# Side-chain swaps in a minibinder against a bacterial DUF4440 domain-containing protein

The starting design is a 63-residue helical minibinder that rests its second and third helices against the target, a bacterial DUF4440 domain-containing protein. All structures and effects on binding described here come from computation, and none has been measured.

Target sequence: MIYKTKSKLLMVILFCMNSIIINSQTNKTEKMTVEQQNVLNTIEKMTTAFQNKKIDEVMACYEPNAVVVFEPELPISDTNVLKEMFTKMSMLNPIFTYSGHEVFITGNIATHITPWKMTAKAPDGTDIKESGLSIAVLRKQDDGTWLMILDNPHGQFLMNK

Starting binder sequence: MIDVKKVRKEFGGAKGSLFVNELLMAVEDLRANPNKSEDEKRRLRIVERLLEKYVEREERKRQ

Modelled complex:
Amino acid sequence: MIYKTKSKLLMVILFCMNSIIINSQTNKTEKMTVEQQNVLNTIEKMTTAFQNKKIDEVMACYEPNAVVVFEPELPISDTNVLKEMFTKMSMLNPIFTYSGHEVFITGNIATHITPWKMTAKAPDGTDIKESGLSIAVLRKQDDGTWLMILDNPHGQFLMNK
Amino acid sequence: MIDVKKVRKEFGGAKGSLFVNELLMAVEDLRANPNKSEDEKRRLRIVERLLEKYVEREERKRQ
Repeated sequence: MIYKTKSKLLMVILFCMNSIIINSQTNKTEKMTVEQQNVLNTIEKMTTAFQNKKIDEVMACYEPNAVVVFEPELPISDTNVLKEMFTKMSMLNPIFTYSGHEVFITGNIATHITPWKMTAKAPDGTDIKESGLSIAVLRKQDDGTWLMILDNPHGQFLMNK
Repeated sequence: MIDVKKVRKEFGGAKGSLFVNELLMAVEDLRANPNKSEDEKRRLRIVERLLEKYVEREERKRQ
């Protein structure tokens, strides 16, 4: 009789899981709407591509005229300069850790906020460690994906003056 | 013309950020290419100016 009970439980779990997938919205990812998760997916896709040195995939997470603030007070929007800088930064093998995500959506504009920590290797083989507060602004595309129009990983800058 | 060796010694390596370390690499690589396209020449001017501004900002912090 144990096997019959387990078999019925398995069928109920599968049926419930289909219903839950349709209605699911509440984990760390469960408190996010589908659109908020779509915004976060762009950030995670960019980070994964960058750590894997897939620079064309990194650039594909940005609109062509996006502004990136690699360093406070020094915004860059030149696509080929951005590509050069992402390429060189990736050679230092950065690894990012995020300690939470906030996503705010108004129409076709979203803001993503995350505290980050990063480790990398300097050219002499020694460790680089950094942290900050990333603020990204994204725009919804005609195909329903979200792309960055502003990427500022130094949102904490004015707090440290 | 900014002295990359001096900047690397003072601001690079483990004491430098990801930004300054990659910027030094970018300037060195572009300077080493004798057959730069017009886009590569423009990129070199931009990254050199960024490195100059970084050094100026870091020196202001010492004041």

On binder helix 2, L18 lies against target M89, L92 and M118, and F19 against target F70, E71, L74 and M85. Binder E22, M25, A26 and D29 follow the target helix that carries E84 and K88. Binder helix 3 runs from target N80 and V81 to the loop spanning E71 to I76. Every swap is in the binder, and each round is compared with the current lead, initially the starting design.

## Round 1: E to D at position 22 and A to P at position 26

This pair is predicted to impair binding severely. In the lead, binder E22 lies against target M85, K88 and M89, and binder A26 against target E84, but the variant cannot be placed reliably. Proline lacks the backbone NH that a helix needs and may distort helix 2, although the aspartate could also contribute.

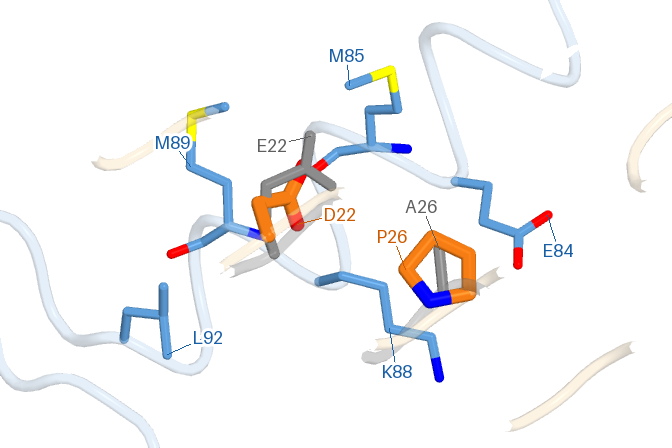
Aspartate 22 and proline 26 near target E84, M85, K88 and M89, with old side chains gray, new ones orange and target residues blue. Here and below, any dashes link polar atoms that lie close in one sampled model; a bond that most other predictions lack is treated as absent in the text.

## Round 2: F to R at position 19 and I to Y at position 46

The modelled interface deteriorates sharply, leaving no dependable binding arrangement. Binder F19 normally occupies a largely nonpolar patch around target F70 and M85, while I46 on helix 3 meets target V81. Burying a charge at the first site or crowding the second could each explain the result.

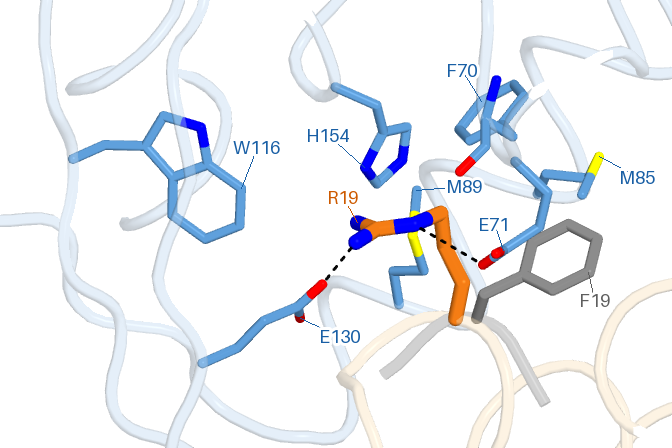
The F to R swap at position 19, with target F70, E71, M85 and M89.

## Round 3: D to S at position 39 and R to Y at position 43

The predicted effect is positive, and this variant becomes the current lead. Both positions are on helix 3. Binder D39 hydrogen-bonds to target N80, whereas serine makes no lasting contact. Tyrosine 43 lies against target V81 and E84 but gives up the arginine's salt bridge to E84. These mostly lost contacts do not explain the gain, and neither swap can be credited individually.

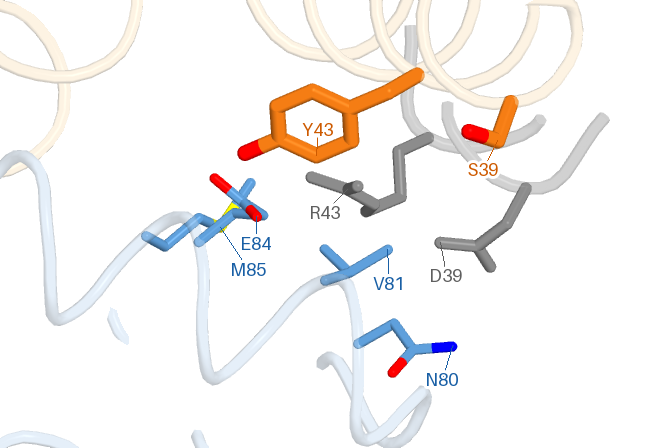
Serine 39 and tyrosine 43 beside target N80, V81, E84 and M85.

## Round 4: F to H at position 19 and R to F at position 57

The variant is expected to be a much weaker binder, and its position on the target is uncertain. Histidine puts a smaller, more polar ring in the patch around target F70. Phenylalanine cannot reproduce binder R57's salt bridge to target E71 or its hydrogen bond to the target P72 backbone. Both variants that replace F19 fare badly, which suggests it matters, though each carries a second swap.

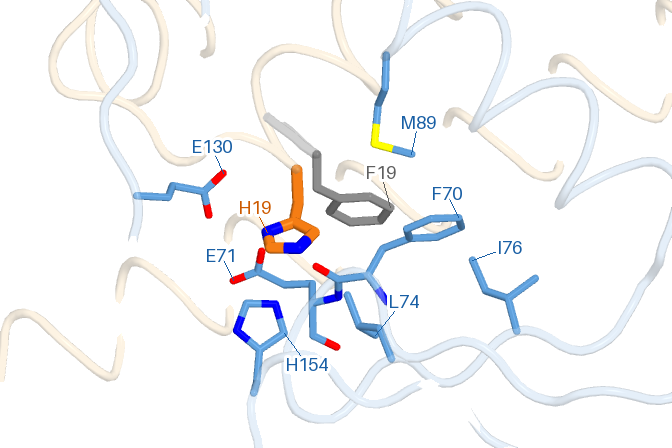
The F to H swap at position 19, laid onto the earlier design's pose, with target F70, E71, L74 and I76.

## Round 5: G to K at position 13 and Y to E at position 43

Together, these swaps are computed to be unfavorable. Binder G13, in the loop before helix 2, only grazes the target around T126, and lysine finds no steady partner there. Glutamate 43 contacts target N80 and V81 but brings a negative charge close to target E84. Repulsion is a plausible cause, as is the loss of glycine's flexibility.

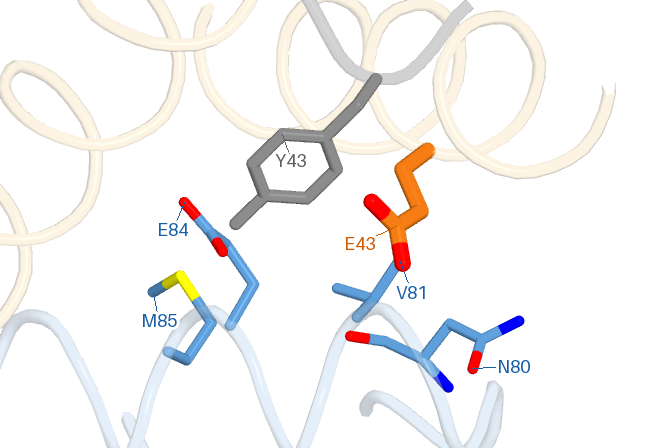
The Y to E swap at position 43, with target N80, V81, E84 and M85.

## Round 6: E to A at position 22

The modelled interface improves greatly, making this the current lead. Alanine keeps the glutamate's contacts with target K88 and M89, while binder L23 now reaches target M85 and binder F19 reaches target I76. The glutamate had no salt bridge to K88, so its charge probably sat poorly compensated beside the target methionines. A small, helix-favoring side chain may let helix 2 settle more snugly.

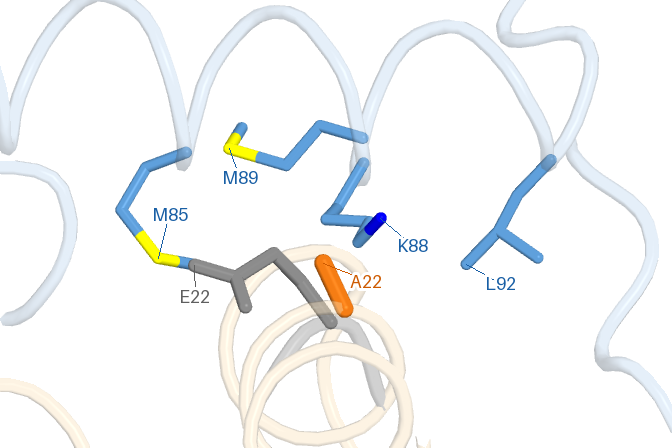
The E to A swap at position 22, with target M85, K88, M89 and L92.

## Round 7: A to L at position 22 and Y to L at position 54

A large negative effect on binding is predicted. Leucine 22 adds contact with target M85, but binder L23 loses that residue and binder L50 loses target I76. Leucine 54, on helix 3, touches target E71 and L74 just as tyrosine does. Extra bulk at position 22 may wedge the helices apart, though the loss of the aromatic ring could share responsibility.

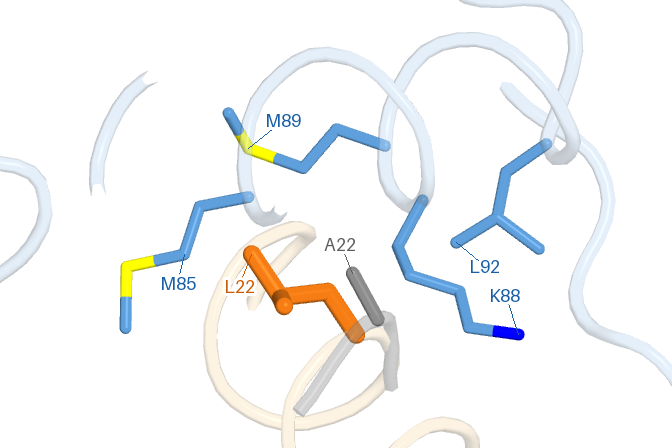
The A to L swap at position 22, with target M85, K88, M89 and L92.

## Round 8: F to Y at position 11 and L to I at position 18

Predicted binding is essentially unchanged, and the lead stays. Position 11, on helix 1, has no steady target contact with either ring. Isoleucine 18 preserves leucine's contacts with target M89, L92, P94 and M118 and the backbone hydrogen bond to target E130. This pocket appears to accept either shape.

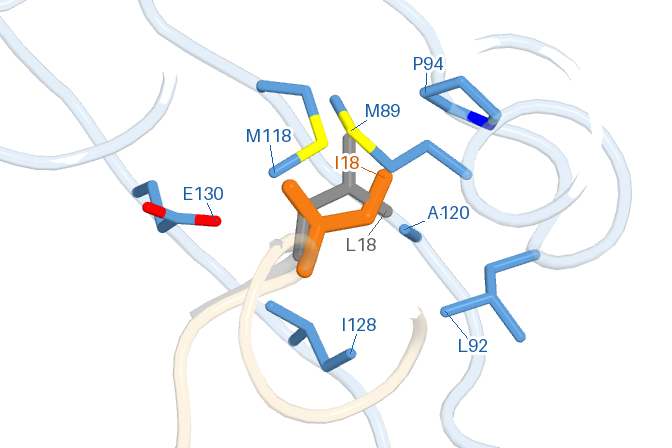
The L to I swap at position 18, with target M89, L92, P94, M118 and E130.

## Round 9: N to Y at position 21 and L to I at position 23

These helix 2 swaps are predicted to impair binding. Tyrosine extends the asparagine's contact with target I128 to A122 and P123, and isoleucine still meets target M85. However, binder A14 loses its backbone hydrogen bond to target T126, and binder L18 leaves target P94. The ring may displace its neighbors, or the β-branched isoleucine may suit the helix less well.

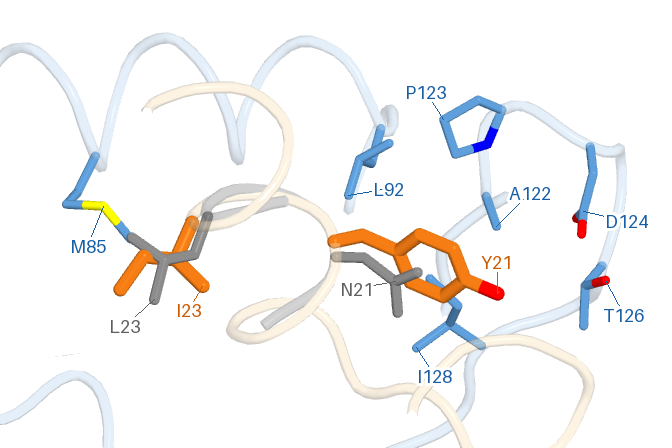
Tyrosine 21 and isoleucine 23, with target M85, A122, P123, T126 and I128.

## Round 10: A to V at position 14 and N to W at position 21

A much weaker binder is expected from this combination. Valine touches target T126 without the backbone hydrogen bond that alanine makes. Tryptophan spreads across target L92, A122, P123 and I128. As in round 9, a large ring at position 21 accompanies loss of that bond and a poorer prediction, hinting that the site favors something compact. Neither round isolates the ring.

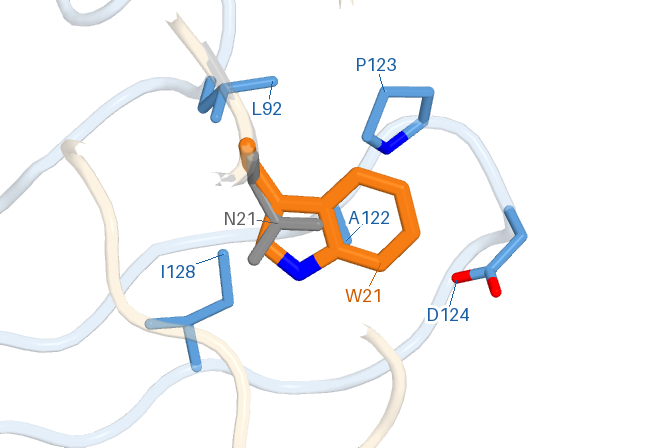
The N to W swap at position 21, with target L92, A122, P123 and I128.

## Round 11: Y to R at position 43

Restoring the original arginine is computed to be favorable, and the variant becomes the current lead, keeping S39 and A22. By this stage the tyrosine contacts only target N80, with a hydrogen bond. Arginine lies along target N80, V81 and E84 and recovers the salt bridge to E84. Charge complementarity probably helps, which also cautions against crediting tyrosine for round 3.

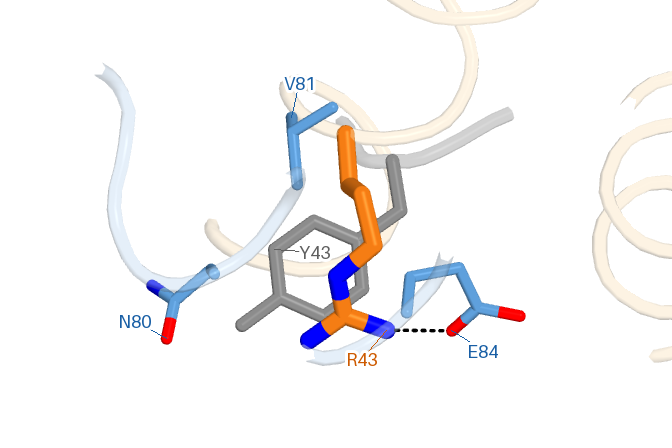
The Y to R swap at position 43, with target N80, V81 and E84.

## Round 12: L to K at position 18

The predicted effect is negative. Lysine forms a salt bridge with target E130 and keeps the backbone hydrogen bond to it, but gives up leucine's contacts with target L92 and P94. The ion pair apparently cannot repay the cost of putting a charge in this hydrophobic pocket and filling it less well.

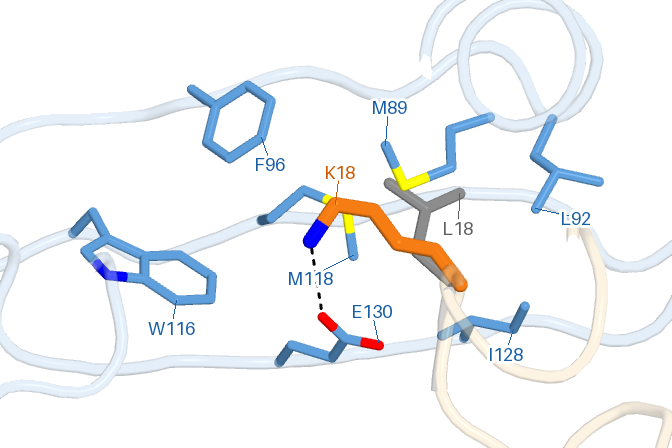
The L to K swap at position 18, with target M89, L92, M118 and E130.

## Round 13: R to N at position 57

The modelled interface holds about level, so R57 is retained. Asparagine only brushes target P72, E73 and L74, losing the salt bridge to target E71 and the hydrogen bond to the P72 backbone. Those interactions may be worth little because water competes for them near the end of helix 3.

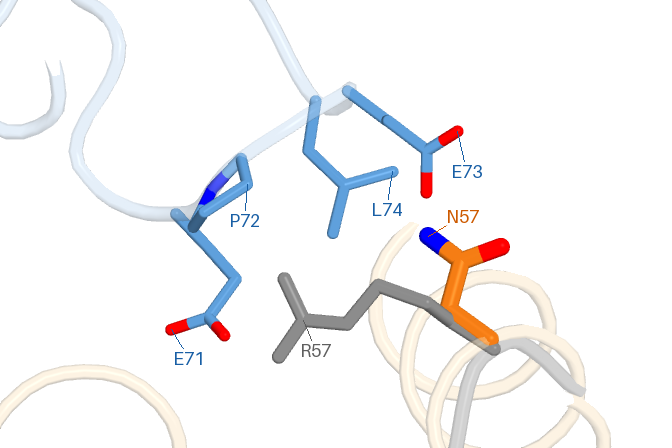
The R to N swap at position 57, with target E71, P72, E73 and L74.

## Round 14: L to F at position 18

This swap is computed to be roughly neutral and is not carried forward. Phenylalanine keeps leucine's contacts and also reaches target F50 and A120. The pocket seems to have room for a larger hydrophobic group without rewarding it.

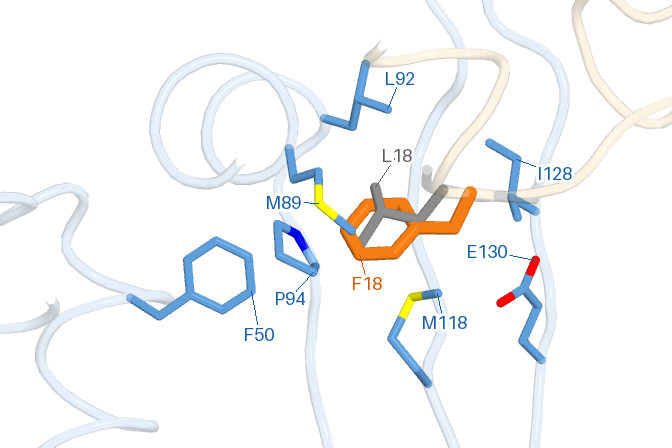
The L to F swap at position 18, with target F50, M89, L92, P94 and M118.

## Round 15: S to D at position 17

No appreciable change in binding is predicted, and the lead keeps its serine. Binder S17, just before helix 2, hydrogen-bonds to target E71. Aspartate loses that bond and sits near the like charges of target E71 and E130. The contacts do not explain why this is tolerated.

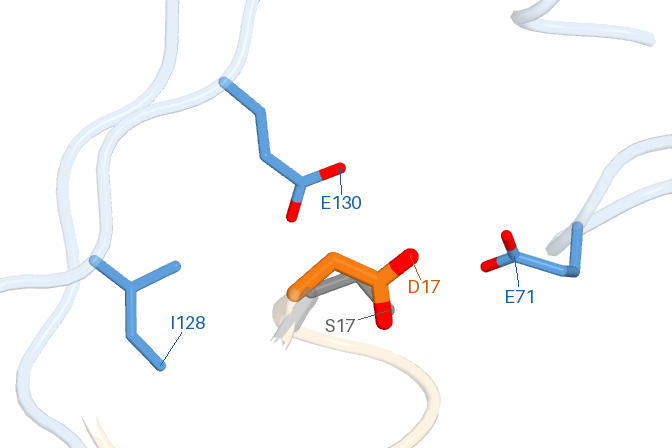
The S to D swap at position 17, with target E71, I128 and E130.

## Round 16: R to Y at position 60

The variant is expected to bind about as well as the lead, which is retained. Binder R60, near the end of helix 3, forms a salt bridge with target E73, while tyrosine has no persistent partner. This peripheral ion pair seems dispensable.

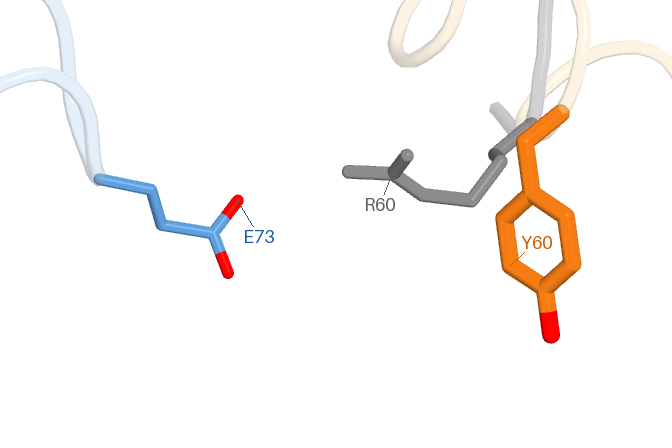
The R to Y swap at position 60, with target E73.

## Round 17: V to I at position 47

The predicted effect is negligible, so valine stays. Binder V47 on helix 3 only skims target V81 and M85, whereas isoleucine rests against target E84 and M85. The added contact is perhaps too small to matter.

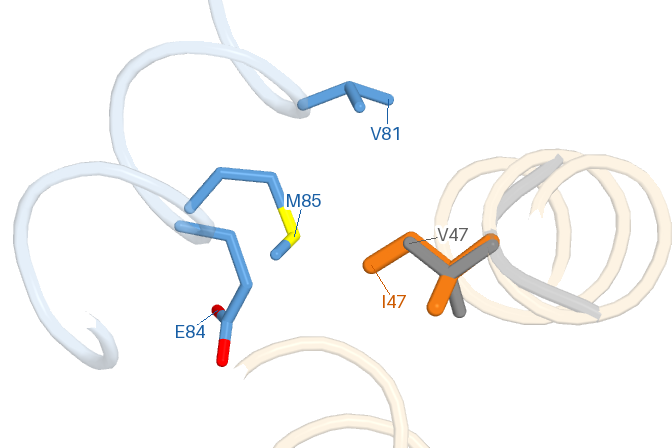
The V to I swap at position 47, with target V81, E84 and M85.

## Round 18: V to M at position 47

Computed binding stays much the same, and the swap is not adopted. Methionine reaches target V81, E84 and M85, but binder R43 loses its salt bridge to E84. The gain and loss may offset each other.

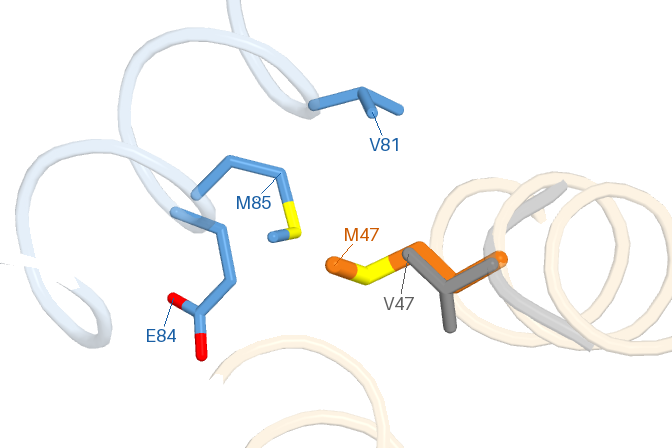
The V to M swap at position 47, with target V81, E84 and M85.

## The final design and what the target favors

The best design is the lead from round 11, which is predicted to bind far better than the start. It differs only by E to A at position 22 and D to S at position 39, and its modelled placement on the target is confident.

Final binder sequence: MIDVKKVRKEFGGAKGSLFVNALLMAVEDLRANPNKSESEKRRLRIVERLLEKYVEREERKRQ

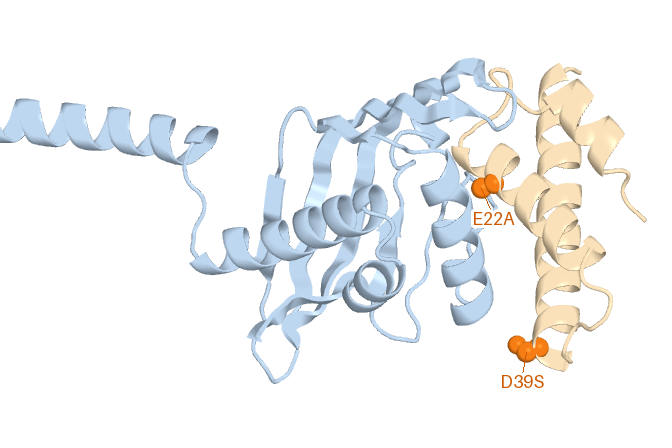
The final complex, with the target pale blue, the binder pale orange and the side chains that differ from the start as orange spheres.

The predictions favor a close, largely hydrophobic fit along binder helix 2. Position 18 suits leucine, isoleucine or phenylalanine in the pocket formed by target M89, L92, P94 and M118. Position 22 does best with alanine against target K88 and M89. Phenylalanine at position 19, against target F70 and M85, appears worth keeping, though it is only replaced in paired swaps.

On helix 3, the predictions favor arginine at position 43, opposite target E84. Binder M25, D29, L50 and Y54 extend the interface, but their individual contributions are untested. Positions 17, 47, 57 and 60 tolerate the single swaps tried, so a visible salt bridge or an extra contact need not improve predicted binding.

The clearest features to avoid are lysine at position 18 and glutamate at position 22. Paired swaps also argue, less firmly, against polar side chains at 19, large rings at 21, bulk at 22, proline within helix 2 and a negative charge at 43.